Reading a Nanobody Interface on a LysR-Family Regulator

The target is a regulatory helix-turn-helix protein of the LysR family from Pseudomonas, possibly shown here as only one domain. LysR-family proteins are bacterial transcription regulators that bind DNA.

The target sequence is: MGAEAALLRESLLSELDLNLLLTFAVLYRECSVSKAARCLRLGQPAVSNALARLRLYFNDPLFKRGYRRMNPTAKATRIAEAIFPALQGVQEALRCAGSTCAPQR

The binder is a nanobody, a single antibody domain that grips its target mostly with loops.

The starting binder sequence is: QVQLVESGGGLVQAGGSLRLSCAVSGRISIDGAVGWFRQAPGKEREFVAGIMVSDGATYVADSAKGRFTISRDNAKNSVYLQMDSLKPEDTALYYCAAALAVSSDGVRNEARYTYWGQGTQVTVSS

In silico complex, binder last:
Amino acid sequence: MGAEAALLRESLLSELDLNLLLTFAVLYRECSVSKAARCLRLGQPAVSNALARLRLYFNDPLFKRGYRRMNPTAKATRIAEAIFPALQGVQEALRCAGSTCAPQR
Amino acid sequence: QVQLVESGGGLVQAGGSLRLSCAVSGRISIDGAVGWFRQAPGKEREFVAGIMVSDGATYVADSAKGRFTISRDNAKNSVYLQMDSLKPEDTALYYCAAALAVSSDGVRNEARYTYWGQGTQVTVSS
Repeated sequence: MGAEAALLRESLLSELDLNLLLTFAVLYRECSVSKAARCLRLGQPAVSNALARLRLYFNDPLFKRGYRRMNPTAKATRIAEAIFPALQGVQEALRCAGSTCAPQR
Repeated sequence: QVQLVESGGGLVQAGGSLRLSCAVSGRISIDGAVGWFRQAPGKEREFVAGIMVSDGATYVADSAKGRFTISRDNAKNSVYLQMDSLKPEDTALYYCAAALAVSSDGVRNEARYTYWGQGTQVTVSS
């Protein structure tokens, strides 16, 4: 049980471009395609296309148009609850690996 | 899962001070925020103050500007609302809430807050 749960499932992870998860997280935080595009240094069409792919994968609108802004759906919030800690773990790993600790050779 | 527990409410005379505490259990994302909201009887819940996790930037509602200060103690994983120069109009149930991830222009938006405490009562007598 525990040992099998620790293995990476390549088929699951390869079904979605992992960079789309970063796009999702920025969209969730900003709740704006234009602001997310600026943060990601992408064109707005690229972010809109990424959102369309995310909607298909998760089978949910993820964000709905409100009065003057997008608001996340309940499912988007549940996804964010899982994705933000995961992305923060990746960020920490990259920061530790990128420290000035030179390898001894 | 994030849980929030408020404390420090009570009865105070007008002109007095109270300090509310919000103990946060669990981890709020670096992109998140903690906010204080209040609801007086017969009124809608309203934003009082918020603090961004990443840089500690604070936001205070116009009705509380100059009187209330929000702060965070990262070591204790707690957020505080210092309330000075209290008025009877400040009487309300005060809630601590957390947003999983939110930009600065969304910090006042109640809809962005996912986790909520049960509230602590503040009563200001004349």

Numbering simply counts along each chain as shown, so it does not follow an antibody scheme. Everything here, structures and binding outcomes alike, is calculated by computer, and none of it has been measured.

The site on the target is largely helical. It offers a greasy patch around the target's Ala80 and Phe84, with Thr77 and the acidic Glu81 close by. Beside it lies a polar, charged region with Tyr28, Arg29, Glu30, Lys35 and Arg69.

Two binder loops do the work. In CDR1, the binder's Ser29 hydrogen-bonds to the target's Gln88, and its Asp31 forms a salt bridge with the target's Arg29. In CDR3, the binder's Leu100 and Ala101 cover the greasy patch, Ser103 pairs backbone to backbone with the target's Arg29, and Asp105 forms salt bridges with the target's Lys35 and Arg69. The binder's Arg112, Thr114 and Tyr115 complete the contact, touching the target's Tyr28, Thr77 and Glu81 respectively.

Each design below makes one substitution in the incumbent, the best design so far. Try to guess each answer before reading on.

1. Rank phenylalanine in place of Leu100 against the incumbent: which binds the target more strongly? The incumbent is predicted to bind more strongly, so Leu100 stays. In CDR3, the binder's Leu100 packs against the target's Ala80, Glu81 and Phe84. Phe100 keeps Glu81 and Phe84 but loses Ala80, while the binder's Ala101 loses the target's Arg29 and its Tyr115 no longer packs on Glu81. The larger, flat ring probably suits this spot less well than a compact aliphatic chain.

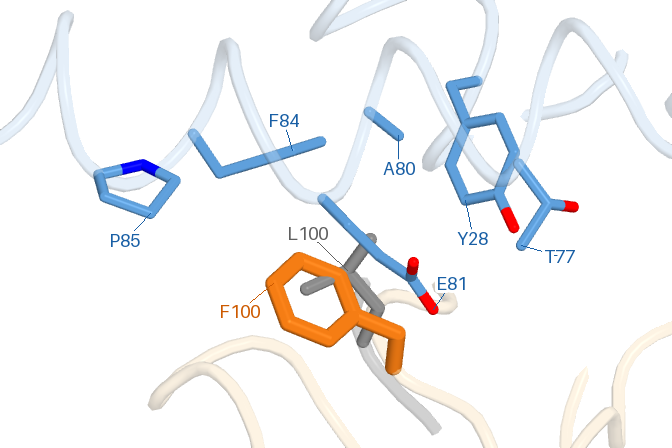
Phenylalanine in place of Leu100, with the old side chain in gray, the new one in orange and target residues, including Ala80, Glu81 and Phe84, in blue. Only one of the repeated predictions is pictured each time, with dashes for its possible hydrogen bonds; the text follows the consensus of the predictions, so the two can differ.

2. I'm worried that isoleucine in place of Leu100 might wreck binding. Should I be? No, it is predicted to improve binding, and the binder's Ile100 is carried forward into a new incumbent. Both side chains pack on the same target residues, Ala80, Glu81 and Phe84. They are equally greasy and equal in size, differing only in where they branch, so the contacts do not explain the gain.

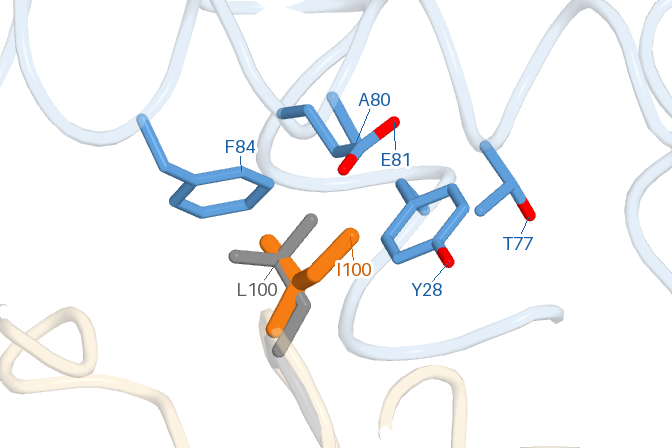
Isoleucine in place of Leu100, near the target's Ala80, Glu81 and Phe84.

3. I need a binder at least as good as the incumbent. Does tyrosine in place of Ser103 clear that bar? No, it is expected to fall far short, and Ser103 stays. This CDR3 residue pairs with the target's Arg29 through its backbone and packs on the target's Glu30. Tyr103 keeps both contacts, but the binder's Asp105 loses its salt bridge with the target's Lys35. The likely problem is bulk: a large ring where a small side chain had been.

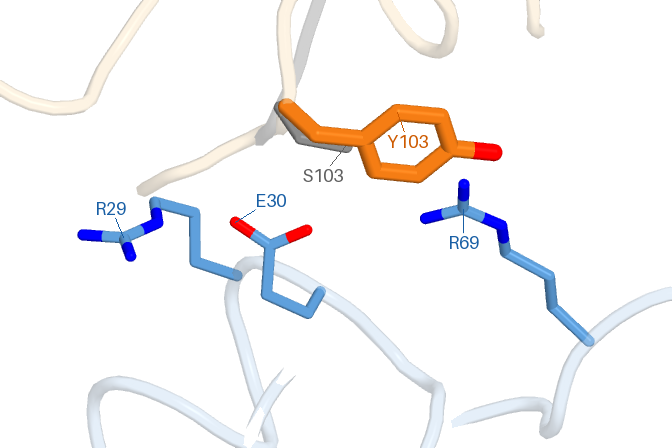
Tyrosine in place of Ser103, near the target's Arg29, Glu30 and Arg69.

4. Does tyrosine in place of Ser29 weaken or strengthen binding to the target? It strengthens it, by prediction, and the binder's Tyr29 is carried forward alongside Ile100. In the incumbent, Ser29 in CDR1 only grazes the target's Phe84 and Gln88. Tyr29 packs on the target's Glu81, Phe84 and Pro85 and hydrogen-bonds to the backbone of Glu81, while the binder's Arg27 now packs on Pro85 too. A broad aromatic side chain probably uses this partly greasy surface better than a small polar one.

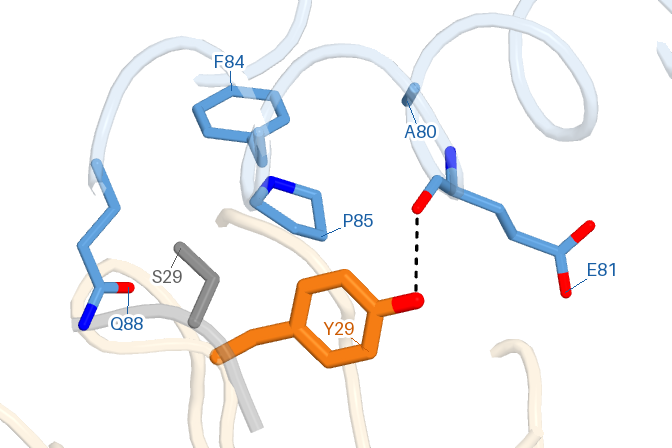
Tyrosine in place of Ser29, near the target's Glu81, Phe84 and Pro85.

5. Rank phenylalanine in place of Asp31 against the incumbent: which binds the target more strongly? The incumbent, by a large predicted margin, so Asp31 stays. This CDR1 residue forms a salt bridge with the target's Arg29 and packs on Arg29 and Phe84. Phe31 packs on the target's Phe84 and Gln88 instead, leaving Arg29 without its partner. The binder's Tyr29 also loses its hydrogen bond to Glu81 and its packing on Phe84, and the binder's Asp105 ends up near the like-charged Glu30 of the target. The lost charge pairing is the likeliest reason.

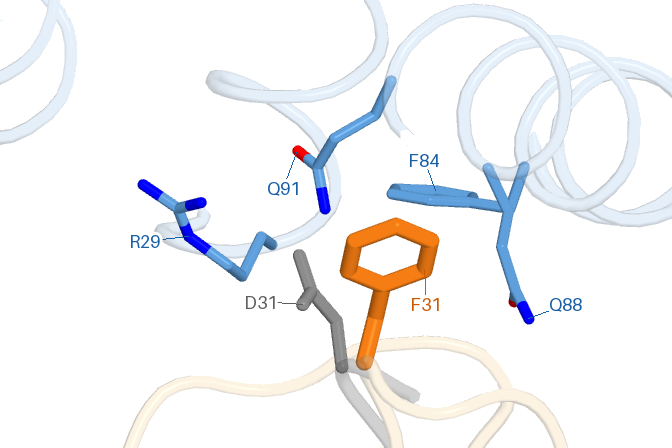
Phenylalanine in place of Asp31, near the target's Arg29, Phe84 and Gln88.

6. I'm worried that valine in place of Tyr115 might wreck binding. Should I be? Yes, binding is predicted to worsen greatly, and Tyr115 stays. Near the end of CDR3, this tyrosine packs on the target's Glu81 and hydrogen-bonds to it. Val115 holds no lasting contact with the target, and the binder's Arg27 loses its packing on the target's Pro85. Valine is smaller and has no polar group to offer Glu81, which probably accounts for much of the loss.

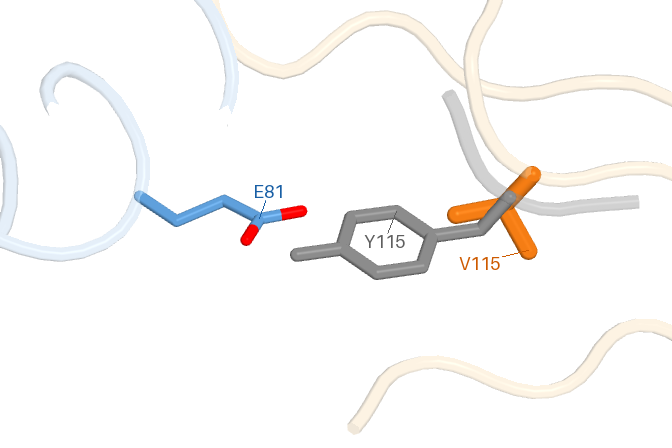
Valine in place of Tyr115, near the target's Glu81.

7. I need a binder at least as good as the incumbent. Does isoleucine in place of Asp31 clear that bar? No, it is modelled as far weaker, and Asp31 stays. Ile31 makes no steady contact with the target, so the salt bridge with the target's Arg29 disappears. The rest of CDR1 rearranges: the binder's Arg27 gains a hydrogen bond to the backbone of the target's Glu81 and Ile30 packs on Pro85, but Tyr29 loses its own bond to Glu81 and its hold on Phe84. A greasy, uncharged side chain cannot replace aspartate's charge beside an arginine, which probably matters most.

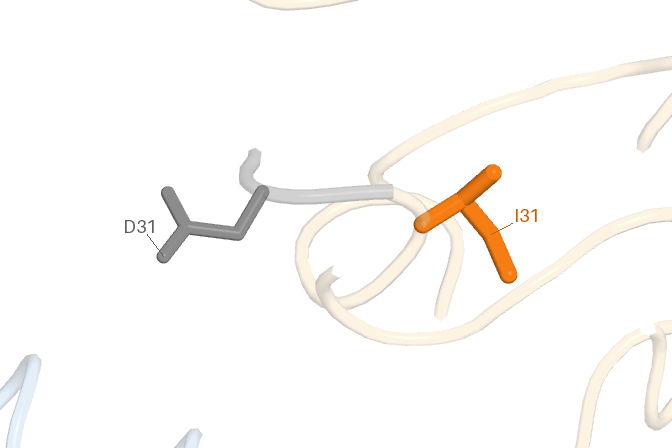
Isoleucine in place of Asp31, with the old binder laid onto the new model and no target residue close enough to be drawn.

8. Does tyrosine in place of Thr114 weaken or strengthen binding to the target? It weakens it, according to the prediction, and Thr114 stays. This CDR3 threonine packs on the target's Thr77. Tyr114 keeps that contact and adds both packing and a hydrogen bond to the target's Glu81, so the listed contacts would suggest the opposite result. The extra size may carry a cost that they do not show.

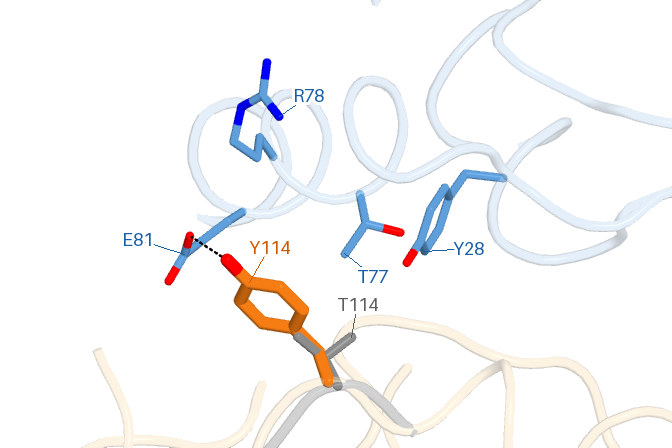
Tyrosine in place of Thr114, near the target's Tyr28, Thr77 and Glu81.

9. Rank leucine in place of Thr114 against the incumbent: which binds the target more strongly? The incumbent is expected to bind more strongly, and Thr114 stays. Leu114 still packs on the target's Thr77 and reaches Glu81 as well, but the binder's Arg112 no longer packs on the target's Cys31. Leucine, too, is larger than threonine, so size is again a plausible but unproven reason.

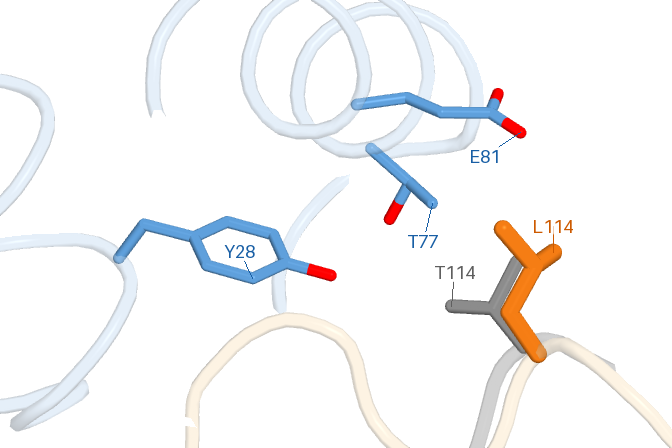
Leucine in place of Thr114, near the target's Tyr28, Thr77 and Glu81.

10. I'm worried that tyrosine in place of Ala101 might wreck binding. Should I be? Yes, the predicted loss is large, and Ala101 stays. This small CDR3 residue packs on the target's Tyr28, Arg29 and Phe84. Tyr101 keeps Tyr28 and Phe84 but gives up Arg29. Changes spread further: the binder's Tyr29 loses its bond to Glu81 and its packing on Phe84, Arg27 leaves Pro85, and Asp105 sits near the target's like-charged Glu30. New contacts from the binder's Ser103 to the backbone of Arg29 and from its Ala111 to Asn71 do not make up for this. The likely cause is a bulky side chain where there was a very small one.

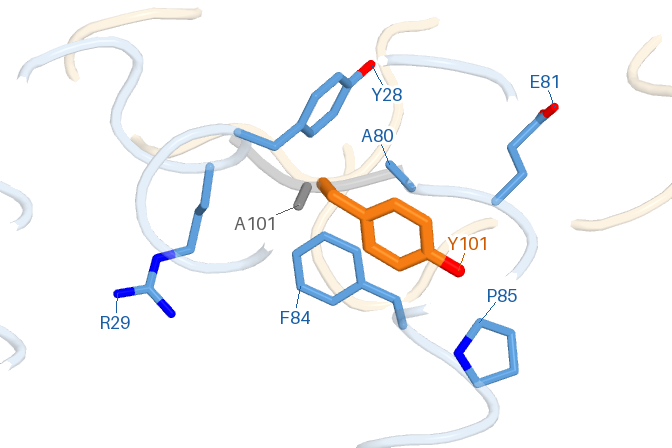
Tyrosine in place of Ala101, near the target's Tyr28, Arg29 and Phe84.

11. I need a binder at least as good as the incumbent. Does phenylalanine in place of Ser103 clear that bar? No, it is predicted to fall far below it, and Ser103 stays. Phe103 still packs on the target's Glu30, but the backbone pairing with the target's Arg29 is gone. As with tyrosine here, the shared feature is a large aromatic ring, which this position seems to tolerate poorly.

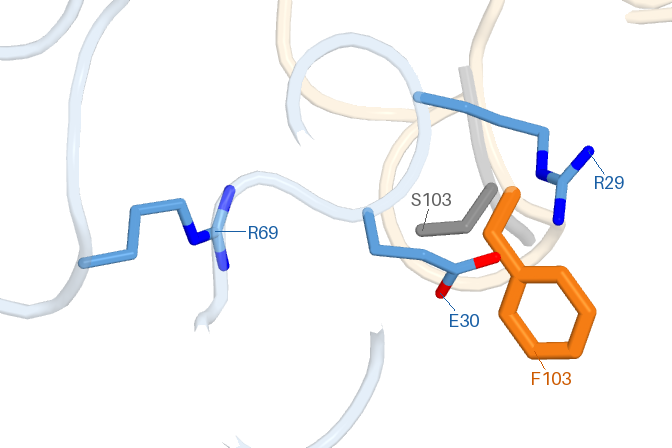
Phenylalanine in place of Ser103, near the target's Arg29, Glu30 and Arg69.

12. Does tryptophan in place of Ile100 weaken or strengthen binding to the target? It weakens it, and the predicted drop is large, so Ile100 stays. The incumbent's Ile100 packs on the target's Ala80, Glu81 and Phe84. With Trp100, the modelling settles on no trustworthy arrangement of the two proteins, so no new contacts can be read. Tryptophan is much larger than isoleucine, and its size is the probable obstacle.

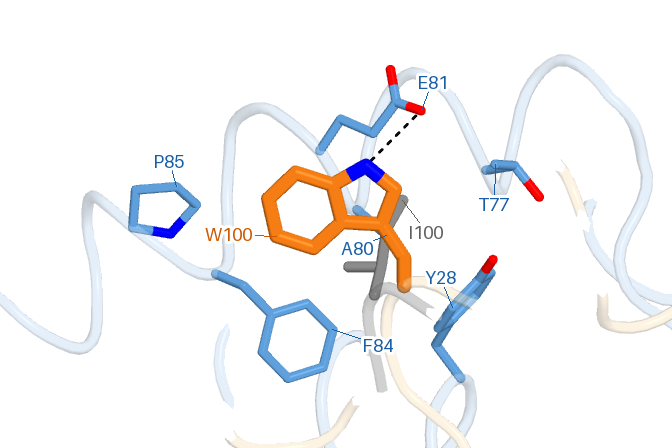
Tryptophan in place of Ile100, near the target's Ala80, Glu81 and Phe84.

13. Rank glycine in place of Asp31 against the incumbent: which binds the target more strongly? The incumbent, again by a large predicted margin, and Asp31 stays. Gly31 has no side chain and makes no steady contact with the target, so the salt bridge with Arg29 is lost. The binder's Tyr29 also loses its bond to Glu81 and its packing on Phe84, and Arg27 loses Pro85. Missing charge is the likely common thread with the other substitutions at this position.

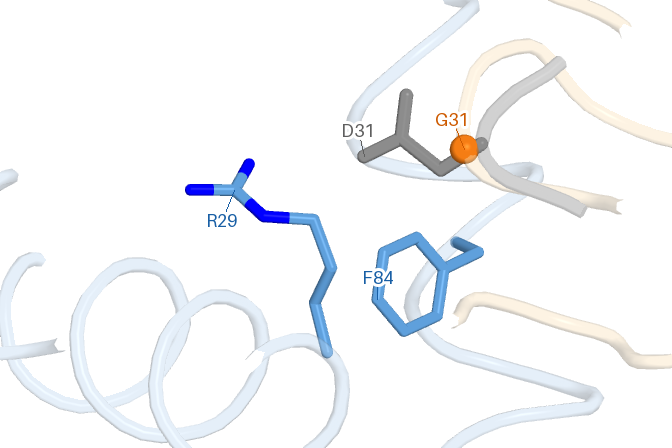
Glycine in place of Asp31, near the target's Arg29 and Phe84.

14. I'm worried that phenylalanine in place of Tyr29 might wreck binding. Should I be? No, it is predicted to leave binding about the same, and the incumbent keeps Tyr29. Phe29 still packs on the target's Phe84 and Pro85, but lacks the hydroxyl group and loses both the hydrogen bond to the backbone of Glu81 and the packing on that residue. The aromatic ring probably contributes more here than the hydrogen bond does.

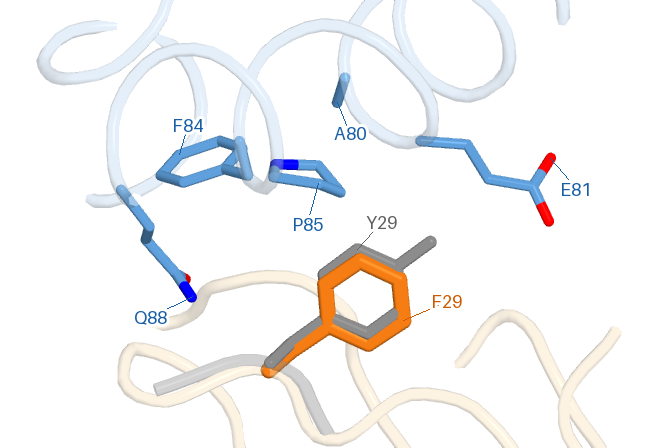
Phenylalanine in place of Tyr29, near the target's Glu81, Phe84 and Pro85.

15. I need a binder at least as good as the incumbent. Does tryptophan in place of Tyr115 clear that bar? No, it is predicted to fall short, and Tyr115 stays. Trp115 keeps both the packing and the hydrogen bond to the target's Glu81. The losses appear in CDR1, where the binder's Tyr29 gives up its bond to Glu81 and its packing on Phe84, and Arg27 gives up Pro85. Tryptophan's greater bulk may disturb those neighbors, though the contacts alone cannot settle it.

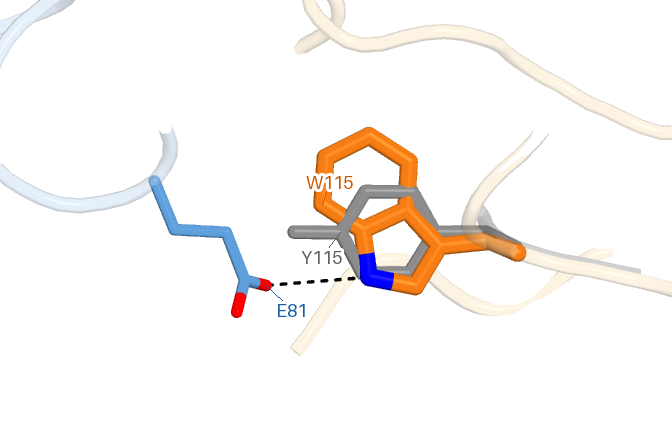
Tryptophan in place of Tyr115, near the target's Glu81.

16. Does glycine in place of Tyr29 weaken or strengthen binding to the target? It weakens it, by prediction, and Tyr29 stays. Gly29 merely brushes the target's Gln88, giving up the contacts with Glu81, Phe84 and Pro85. The binder's Arg27 also leaves Pro85, and its Ile30 leaves Gln88. Without a side chain, glycine probably leaves the greasy surface uncovered.

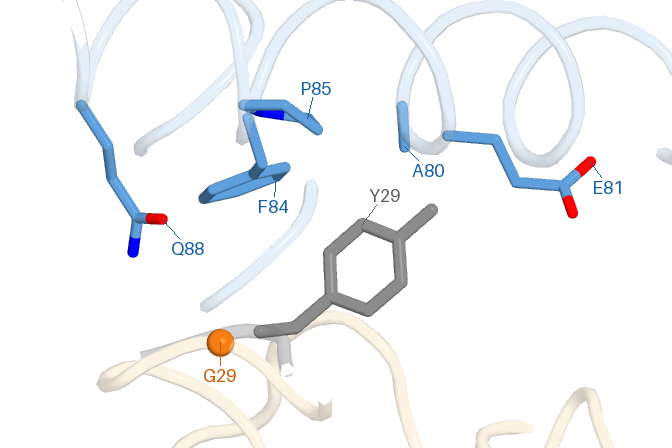
Glycine in place of Tyr29, near the target's Glu81, Phe84 and Pro85.

The best design overall therefore carries two substitutions, isoleucine in place of Leu100 and tyrosine in place of Ser29, and is predicted to bind far more strongly than the starting binder.

The final binder sequence is: QVQLVESGGGLVQAGGSLRLSCAVSGRIYIDGAVGWFRQAPGKEREFVAGIMVSDGATYVADSAKGRFTISRDNAKNSVYLQMDSLKPEDTALYYCAAAIAVSSDGVRNEARYTYWGQGTQVTVSS

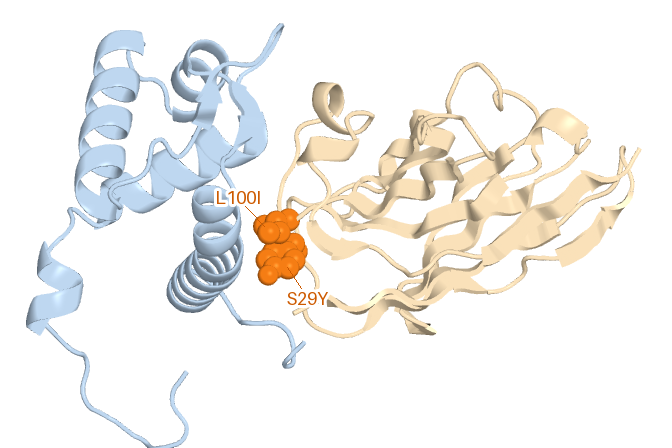
The whole final complex, with the target in pale blue, the binder in pale orange and the side chains that differ from the start as orange spheres.

What does this target want from a binder? The predictions favor a negative charge at binder position 31, facing the target's Arg29: phenylalanine, isoleucine and glycine all cost a great deal there. At position 29 they favor an aromatic ring over the target's Phe84 and Pro85, with tyrosine and phenylalanine about equal, and serine and glycine weaker. At position 100 they favor a compact greasy side chain against Ala80 and Phe84, isoleucine ahead of leucine, and they count against the large aromatics.

Position 115 favors tyrosine, which both packs on and hydrogen-bonds to the target's Glu81; tryptophan is weaker and valine much weaker. Small residues are favored at 101, 103 and 114, although only tyrosine was tried at 101, only aromatics at 103, and only tyrosine and leucine at 114. The binder's Asp105 and Arg112 also touch the target, but neither was varied, so their importance remains open.

The broadest caution is against adding bulk to CDR3 just to gain contacts. At position 114, larger side chains reach more of the target and are still predicted to bind less well.